# Editing a helical minibinder against an ester cyclase

The target is an ester cyclase from Alphaproteobacteria, or possibly one domain of it. The binding site is mostly a face of β-sheet, with a hydrophobic middle and charged edges.

Target sequence: MTLSREAMDRKMDQHFGYEARDDIVGWPLGPSHGREGARPFYEALFGDLKDGEVRCLRRLYGEDFLVDDSLWRGHAPGRPFGIEGQGRPLEFRLLHVVEFDGGGDIRRENVWVDLAAIQAQLT

Starting 71-residue minibinder: MSEAFKELLEQNKENVQEQVEYFGLDEEQMEELAEMVLRNDKELLELMIEELGLEDPDEAVEEFIREVKES

Folding the sequences together gives this model.
Amino acid sequence: MTLSREAMDRKMDQHFGYEARDDIVGWPLGPSHGREGARPFYEALFGDLKDGEVRCLRRLYGEDFLVDDSLWRGHAPGRPFGIEGQGRPLEFRLLHVVEFDGGGDIRRENVWVDLAAIQAQLT
Amino acid sequence: MSEAFKELLEQNKENVQEQVEYFGLDEEQMEELAEMVLRNDKELLELMIEELGLEDPDEAVEEFIREVKES
């Protein structure tokens, strides 16, 4: 059974809307970092941010994967990527490559975060 | 070309190539992914424009796609 684009869209949108994530695998920031460590890094990242909204700029669809090019906008009360935010507004691009399993759950995720844009806004 | 630019370029190129290999992307999909990757890296984008003497982000995307196609 092939996942529909609508089903992938719903799962990706749900993924962006949840602050707790149990099944994230992989986190390439620059070179790929492998699967381990992704969950704590995601939890730390979003724990350092608030009032976030994600605006989808573009999606590319495969049979069992999607690529989502999005813009995150919100505030940084913590220290995103170690940079003091002081509650300032923050906007940066996010790129996700997400592979789905046969049941429509996310099996594999690679994420790119535009660190230079974050740094430029907070310094 | 500076060392920082070369390293960042190579890292982003390899990331795209890994996805091409893993998912079996065709050329059009690879080109779209490469564009998204480059536009998601403000530092590399700016370095490409500055160090290669390019006119704008669209030209940088074309050059990055060419780099990704080269092994």

The middle of the site comprises target Leu60, Phe65, Val67, Leu95, Val97 and Trp112, bordered by Arg58, Asp69, Arg93, Glu99, Arg108 and Asp114. The binder lays its first two helices across this surface. All structures and outcomes here are computed, with no experiment behind them. Each step edits the incumbent, the best design so far, and is judged against it.

## 1. Leu25Trp/Leu33Trp

Leu25Trp/Leu33Trp is predicted to bind far worse. Binder Leu25, in the loop after helix 1, rests on target Phe65, while Leu33 in helix 2 meets target Val67. The variant cannot be placed reliably, perhaps because there is too little room for the indoles.

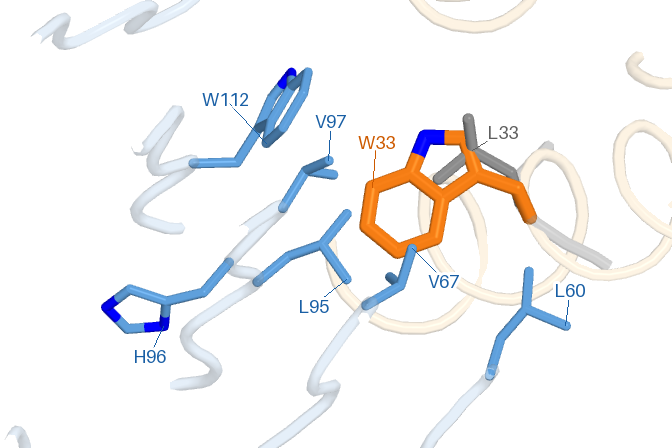
Leu33Trp, overlaid on the earlier pose near target Val67 and Leu95, with the old side chain gray, the new one orange and target residues blue. These views use one predicted model apiece and draw its polar contacts as dashes; only those that persist from model to model count as bonds in the text.

## 2. Gln11Glu/Asn15Gln

Gln11Glu/Asn15Gln, both in helix 1, is predicted to bind worse. Position 11 makes no lasting target contact either way. Gln15 keeps the asparagine's contact with target Trp112 and adds a hydrogen bond to it, while binder Lys42 loses target Ala116. These small shifts do not readily explain the decline.

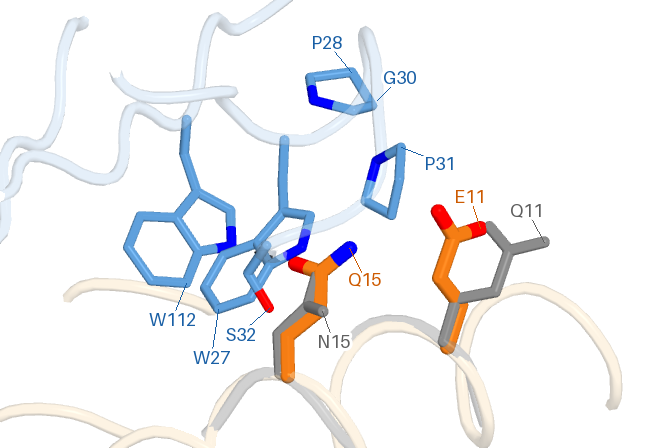
Asn15Gln and Gln11Glu, with target Trp27, Pro31 and Trp112.

## 3. Met36Ala/Asn40Arg

Met36Ala/Asn40Arg is predicted to be strongly deleterious, and no dependable complex emerges. In helix 2, Met36 spans target Arg58, Leu60, Val67, Asp69 and Leu95, and Asn40 hydrogen-bonds to the backbone of target Arg93. Alanine probably leaves a cavity, and arginine brings bulk and like charge toward Arg93. Either could be responsible.

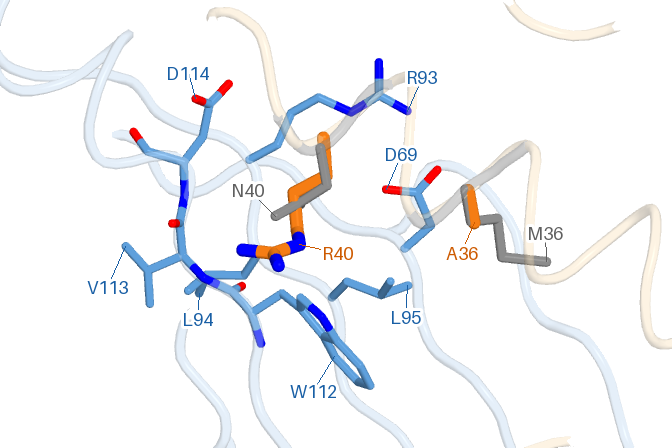
Asn40Arg and Met36Ala, overlaid on the earlier pose near target Asp69, Arg93 and Leu95.

## 4. Gln11Asn/Phe23Trp

With Gln11Asn/Phe23Trp, the design is predicted to bind much worse. Phe23, at the end of helix 1, nestles against target Phe65, Val97 and Glu99. The variant's placement is uncertain, but since binder Gln11 is off the interface, the larger ring is the likelier cause.

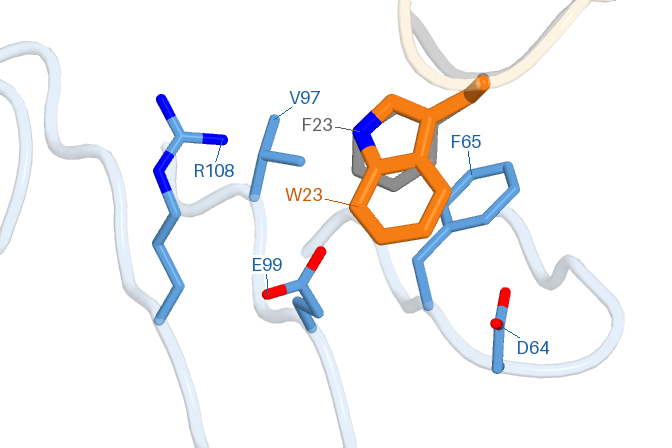
Phe23Trp, with target Phe65, Val97 and Glu99.

## 5. Gln11Leu/Lys42Pro

Gln11Leu/Lys42Pro is predicted to bind far worse, leaving no credible binding geometry. Lys42, in helix 3, lies against target Ala116 and Ala117 and makes a backbone hydrogen bond to target Asp114. Proline has no amide hydrogen to donate, a plausible explanation, although the leucine is not tested separately.

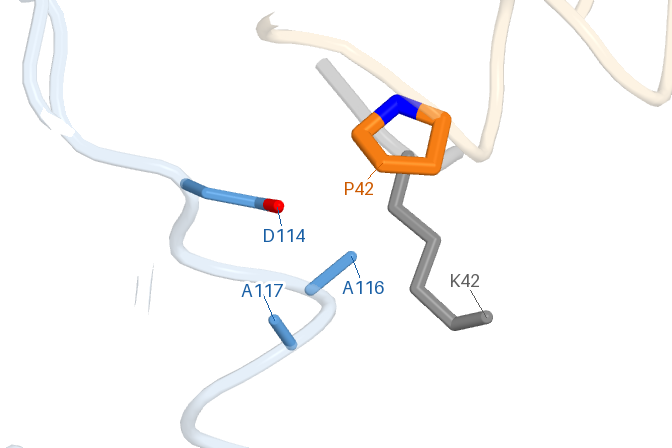
Lys42Pro, with target Asp114, Ala116 and Ala117.

## 6. Glu18Gln/Met36Leu

The prediction for Glu18Gln/Met36Leu is strongly deleterious, and the model cannot settle on a complex. Neutralizing Glu18 in helix 1 forfeits a salt bridge to target Arg108. At binder position 36, branched leucine may not follow the sheet as flexible methionine does.

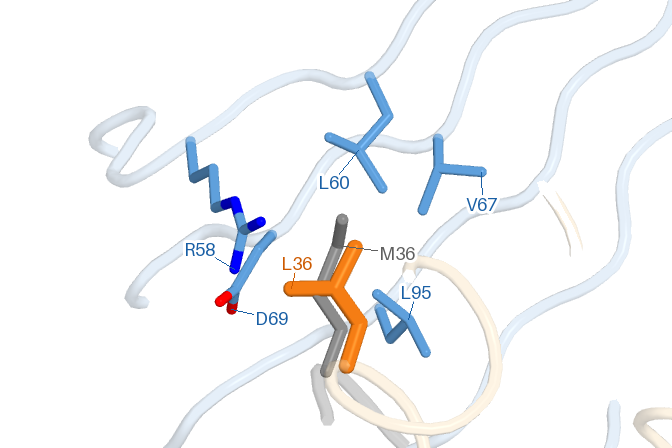
Met36Leu, with target Arg58, Leu60, Val67, Asp69 and Leu95.

## 7. Phe23Leu/Asn40Asp

Phe23Leu/Asn40Asp is predicted to bind far worse, with no trustworthy pose to inspect. Leucine removes the flat ring that meets target Phe65. Aspartate gives up the hydrogen-bond donor of binder Asn40 and puts negative charge near target Asp69. Both are plausible costs.

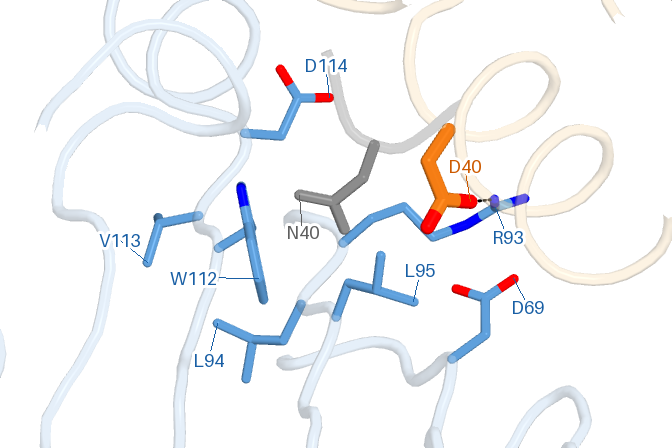
Asn40Asp, with target Asp69, Arg93 and Leu95.

## 8. Phe23His/Lys42Ser

Phe23His/Lys42Ser is predicted to bind better and becomes the incumbent. His23 retains the contacts with target Phe65, Val97 and Glu99, and a compact, polar ring may suit this boundary between hydrophobic and acidic surface. Ser42 gives up the target alanines but keeps the backbone bond to target Asp114 and adds a side-chain hydrogen bond to it.

Binder Asn40 also shifts, trading its bond to target Arg93 and contact with Trp112 for hydrogen bonds to Asp69 and the Leu94 backbone. The gain belongs to the two edits together.

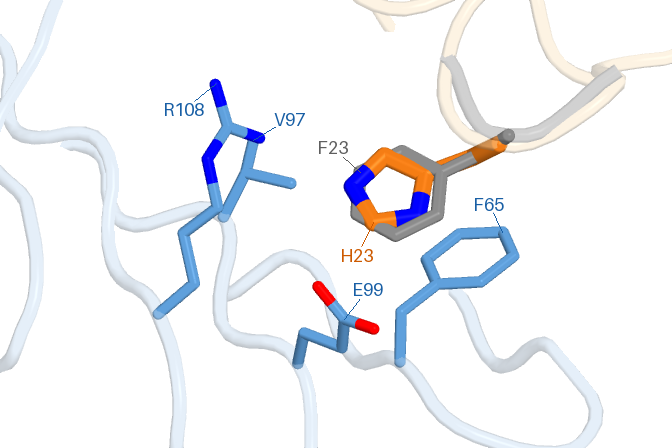
Phe23His, with target Phe65, Val97 and Glu99.

## 9. Gln19Leu/Leu25Gln

Gln19Leu/Leu25Gln is predicted to be strongly deleterious. In helix 1, Leu19 keeps target Trp112 and reaches Val97, but cannot make the glutamine's hydrogen bond to target Asn110. Gln25 lets go of target Phe65, and binder Val37 loses target Leu95 and Trp112. Exchanging polar and hydrophobic character seems to loosen the interface beyond the edited sites.

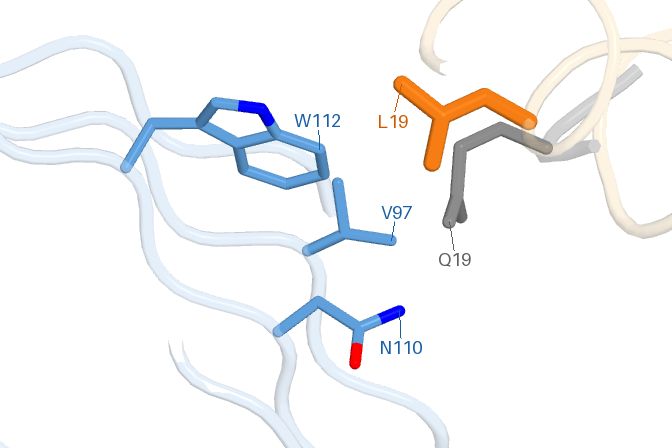
Gln19Leu, with target Val97, Asn110 and Trp112.

## 10. Leu25Ser/Gln29Val

Leu25Ser/Gln29Val is predicted to bind much worse. Ser25 only grazes target Phe65, and Val29, in helix 2, scarcely reaches target Leu60, where glutamine rested. Binder Met36 also loses target Val67. The shorter side chains probably leave this hydrophobic patch poorly covered.

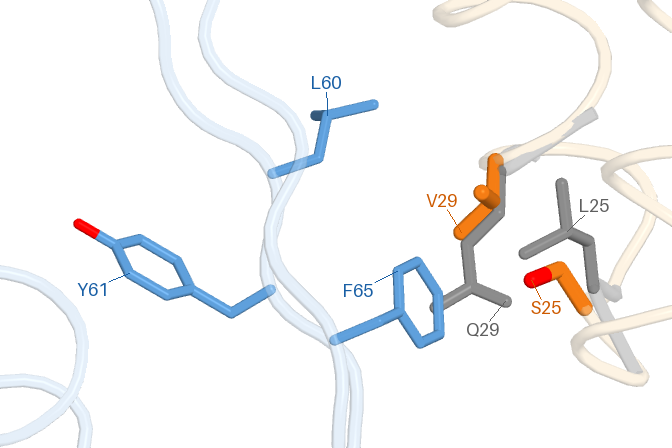
Gln29Val and Leu25Ser, with target Leu60, Tyr61 and Phe65.

## 11. Tyr22Asp/Gln29Glu

Tyr22Asp/Gln29Glu is predicted to be neutral, so the incumbent stays. Tyr22 in helix 1 hydrogen-bonds to target Glu99 and leans on Arg108; aspartate substitutes a salt bridge to that arginine, apparently a fair trade. Glu29 has the glutamine's length and still meets target Leu60. Binder Asn15 gains target Pro31, while binder Val37 loses target Trp112.

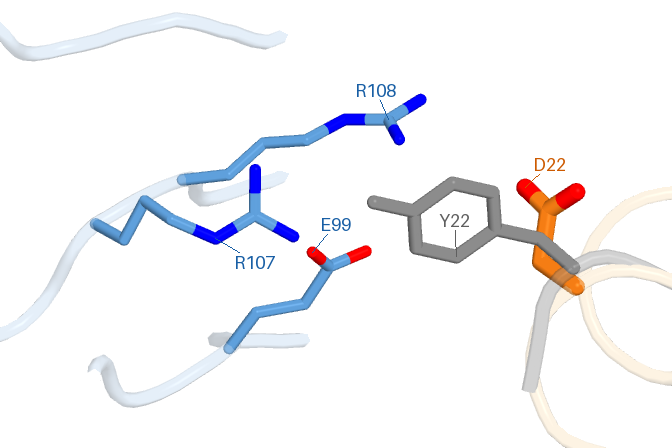
Tyr22Asp, with target Glu99 and Arg108.

## 12. His23Tyr/Glu35Tyr

For His23Tyr/Glu35Tyr, the design is predicted to bind worse. Tyr23 keeps target Phe65 and Val97 but loses Glu99. In helix 2, Tyr35 lies against target Arg58 without the glutamate's salt bridge. Binder Gln19 and Val37 both lose target Trp112, suggesting that the added bulk disturbs how the helices sit.

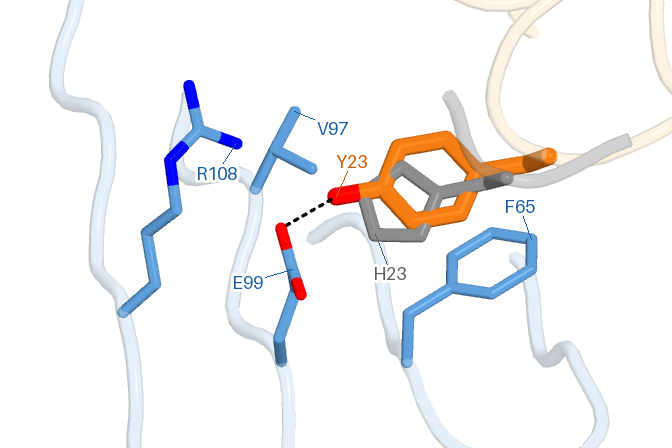
His23Tyr, with target Phe65, Val97 and Glu99.

## 13. Tyr22Glu/Ser42Arg

Tyr22Glu/Ser42Arg is predicted to be strongly deleterious. Glu22 forms a salt bridge with target Arg108, as aspartate did, but its longer side chain also brings negative charge close to target Glu99. Arg42 reaches target Ala116 and Ala117 while losing the hydrogen bonds to Asp114. Repulsion and lost bonding probably compound each other, and binder Gln19 and Arg39 lose target Trp112 and Arg93, respectively.

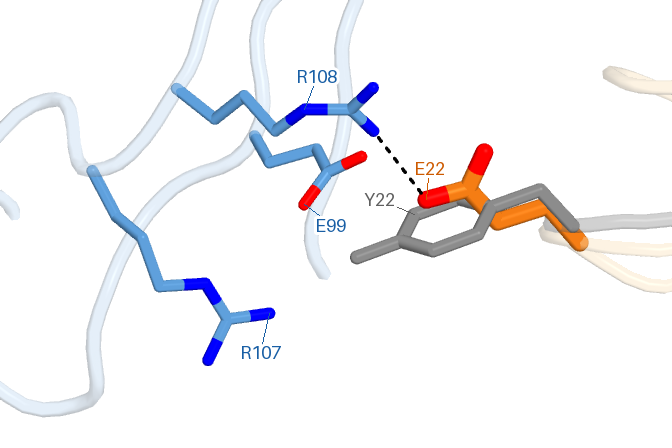
Tyr22Glu, with target Glu99, Arg107 and Arg108.

## 14. Asn15Gln/Leu25Met

Asn15Gln/Leu25Met is predicted to be beneficial, and both edits are carried forward. Gln15 hydrogen-bonds to target Trp112, which asparagine merely touched. Met25 preserves the hydrophobic contact with target Phe65 using a more flexible chain. The same glutamine and hydrogen bond accompanied a decline in step 2, so the partner edit or the background evidently matters.

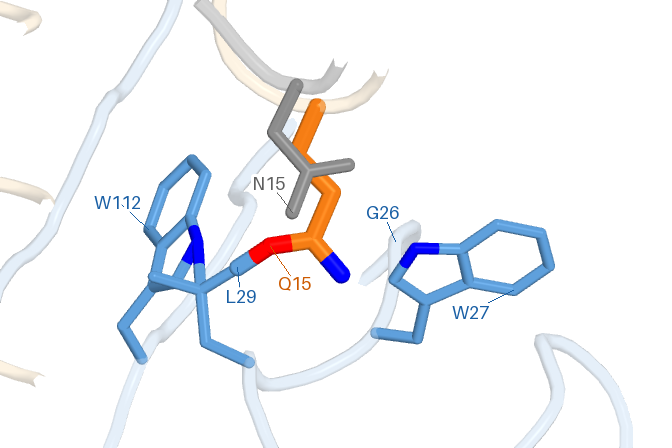
Asn15Gln, with target Trp27, Leu29 and Trp112.

## 15. Gln29Asn/Asn40Glu

Gln29Asn/Asn40Glu is predicted to bind worse. The shorter Asn29 only brushes target Leu60, Tyr61 and Phe65. Binder Asn40 by now contacts just target Arg93; glutamate extends to Leu94, Leu95 and Trp112 and hydrogen-bonds to the Leu94 backbone, but sits close to the acidic Asp69. Repulsion there and weaker coverage of Leu60 may outweigh the added contacts.

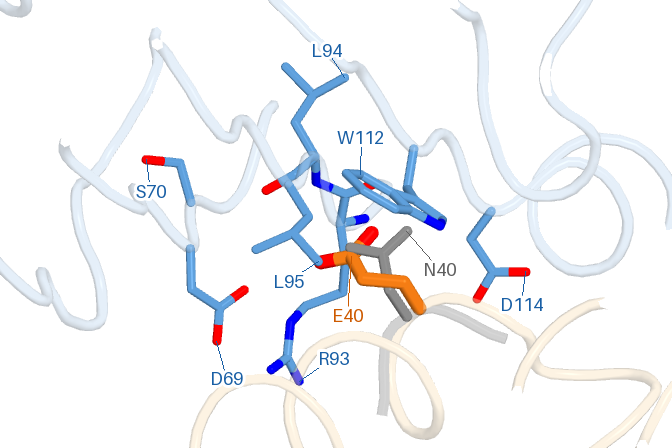
Asn40Glu, with target Asp69, Arg93, Leu94 and Leu95.

## 16. Asp41Asn/Glu50Lys

Asp41Asn/Glu50Lys is predicted to be neutral and is not kept. Binder position 41, in the loop before helix 3, skims target Asp114 as either residue. Position 50, within that helix, stays clear of the target. Both seem too peripheral for their charge to count.

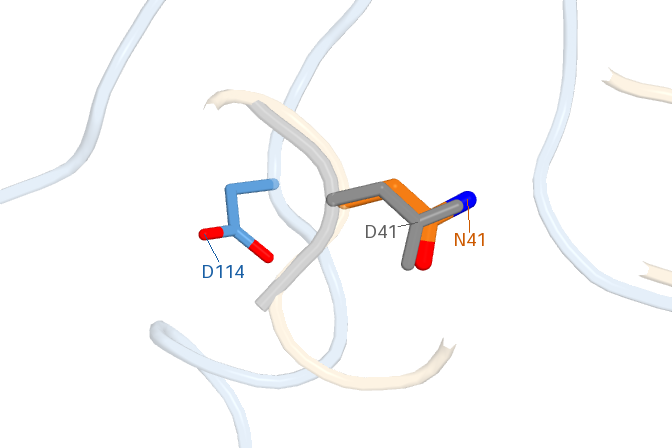
Asp41Asn, with target Asp114.

## 17. Glu32Lys/Asn40His

The prediction for Glu32Lys/Asn40His is deleterious. Lys32 in helix 2 keeps the glutamate's contact with target Leu60. His40 goes beyond target Arg93 to hydrogen-bond with Asp69 and the backbone of Leu94 and Leu95. These richer contacts do not explain the loss. Positive charge near target Arg58, or the cost of burying histidine, might.

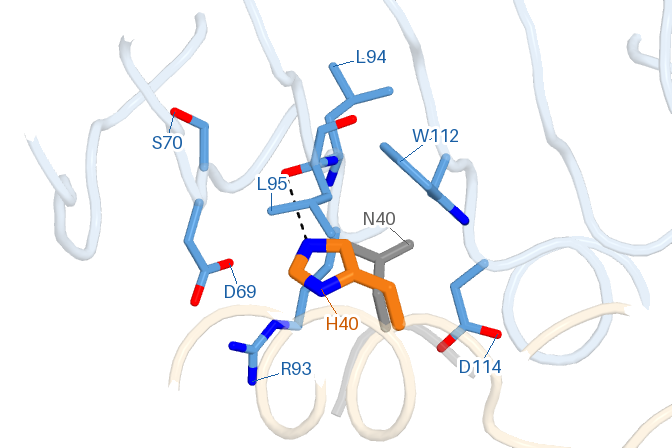
Asn40His, with target Asp69, Arg93, Leu94 and Leu95.

## 18. Glu32Asp/Ser42Arg

Glu32Asp/Ser42Arg is predicted to bind worse. Asp32 keeps target Leu60 and gains a salt bridge to Arg58, but binder Met36 loses target Val67. Arg42 touches target Ala117 and this time retains the backbone bond to Asp114, though not the side-chain one. Losing the serine's bond is a plausible cost shared with step 13.

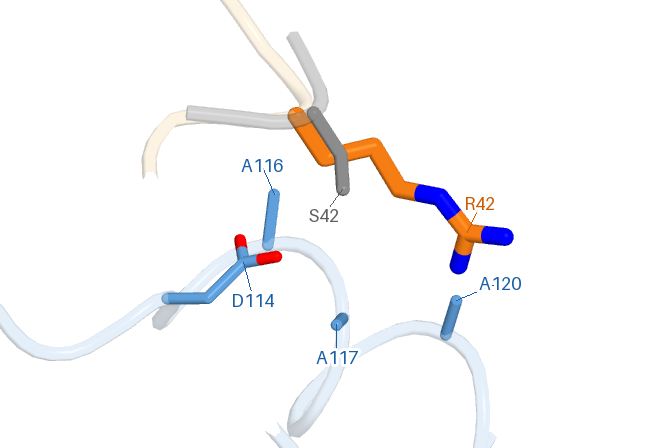
Ser42Arg, with target Asp114, Ala116 and Ala117.

## 19. Asn12Met/Asp41Asn

Asn12Met/Asp41Asn is predicted to be neutral, leaving the incumbent in place. Position 12 in helix 1 has no persistent target contact as either residue, and Asn41 again only skims target Asp114. Binder Asn40 picks up target Trp112 without evident benefit.

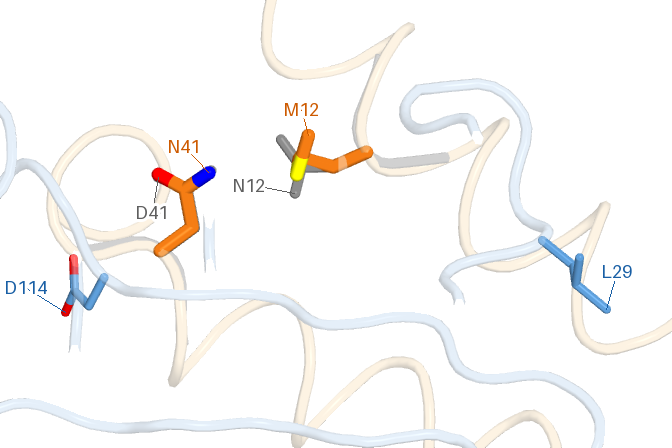
Asp41Asn and Asn12Met, with target Leu29 and Asp114.

## What the target wants from a binder

The best design comes from step 14 and carries Asn15Gln/Phe23His/Leu25Met/Lys42Ser. It has a confidently modelled interface and is predicted to bind far better than the starting design.

Final sequence: MSEAFKELLEQNKEQVQEQVEYHGMDEEQMEELAEMVLRNDSELLELMIEELGLEDPDEAVEEFIREVKES

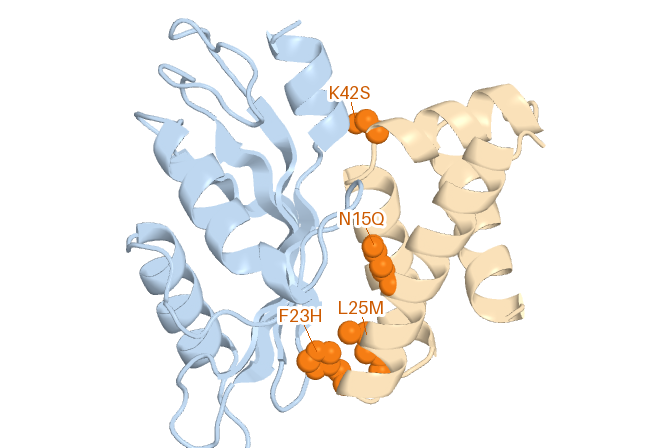
The final complex, with the target pale blue, the binder pale orange and side chains that differ from the start as orange spheres.

Because every step pairs two edits, preferences at single positions are inferences. Over the middle of the sheet, the predictions favor moderately sized hydrophobic side chains: binder Met36 across target Leu60, Val67 and Leu95, flanked by Leu33 and Val37, with methionine or leucine at 25 against target Phe65. Binder position 23 appears to suit a compact ring such as histidine, and position 29 needs the reach of glutamine or glutamate to cover target Leu60.

Around the edge, they favor well-placed polar partners. Binder Gln15 bonds to target Trp112, Gln19 to target Asn110, Tyr22 to target Glu99 and Ser42 to target Asp114, while binder Glu35 pairs with target Arg58. Aspartate appears tolerated at binder position 22, and position 40 fares best as asparagine.

The predictions argue against tryptophan in the hydrophobic center, replacing binder Met36, shortening binder positions 25 and 29, and proline or arginine at 42. They also disfavor acidic groups pressed close to target Asp69 or Glu99. Extra contacts alone are a poor guide, since the variants with glutamate or histidine at binder position 40 touch more of the target yet are predicted to bind worse.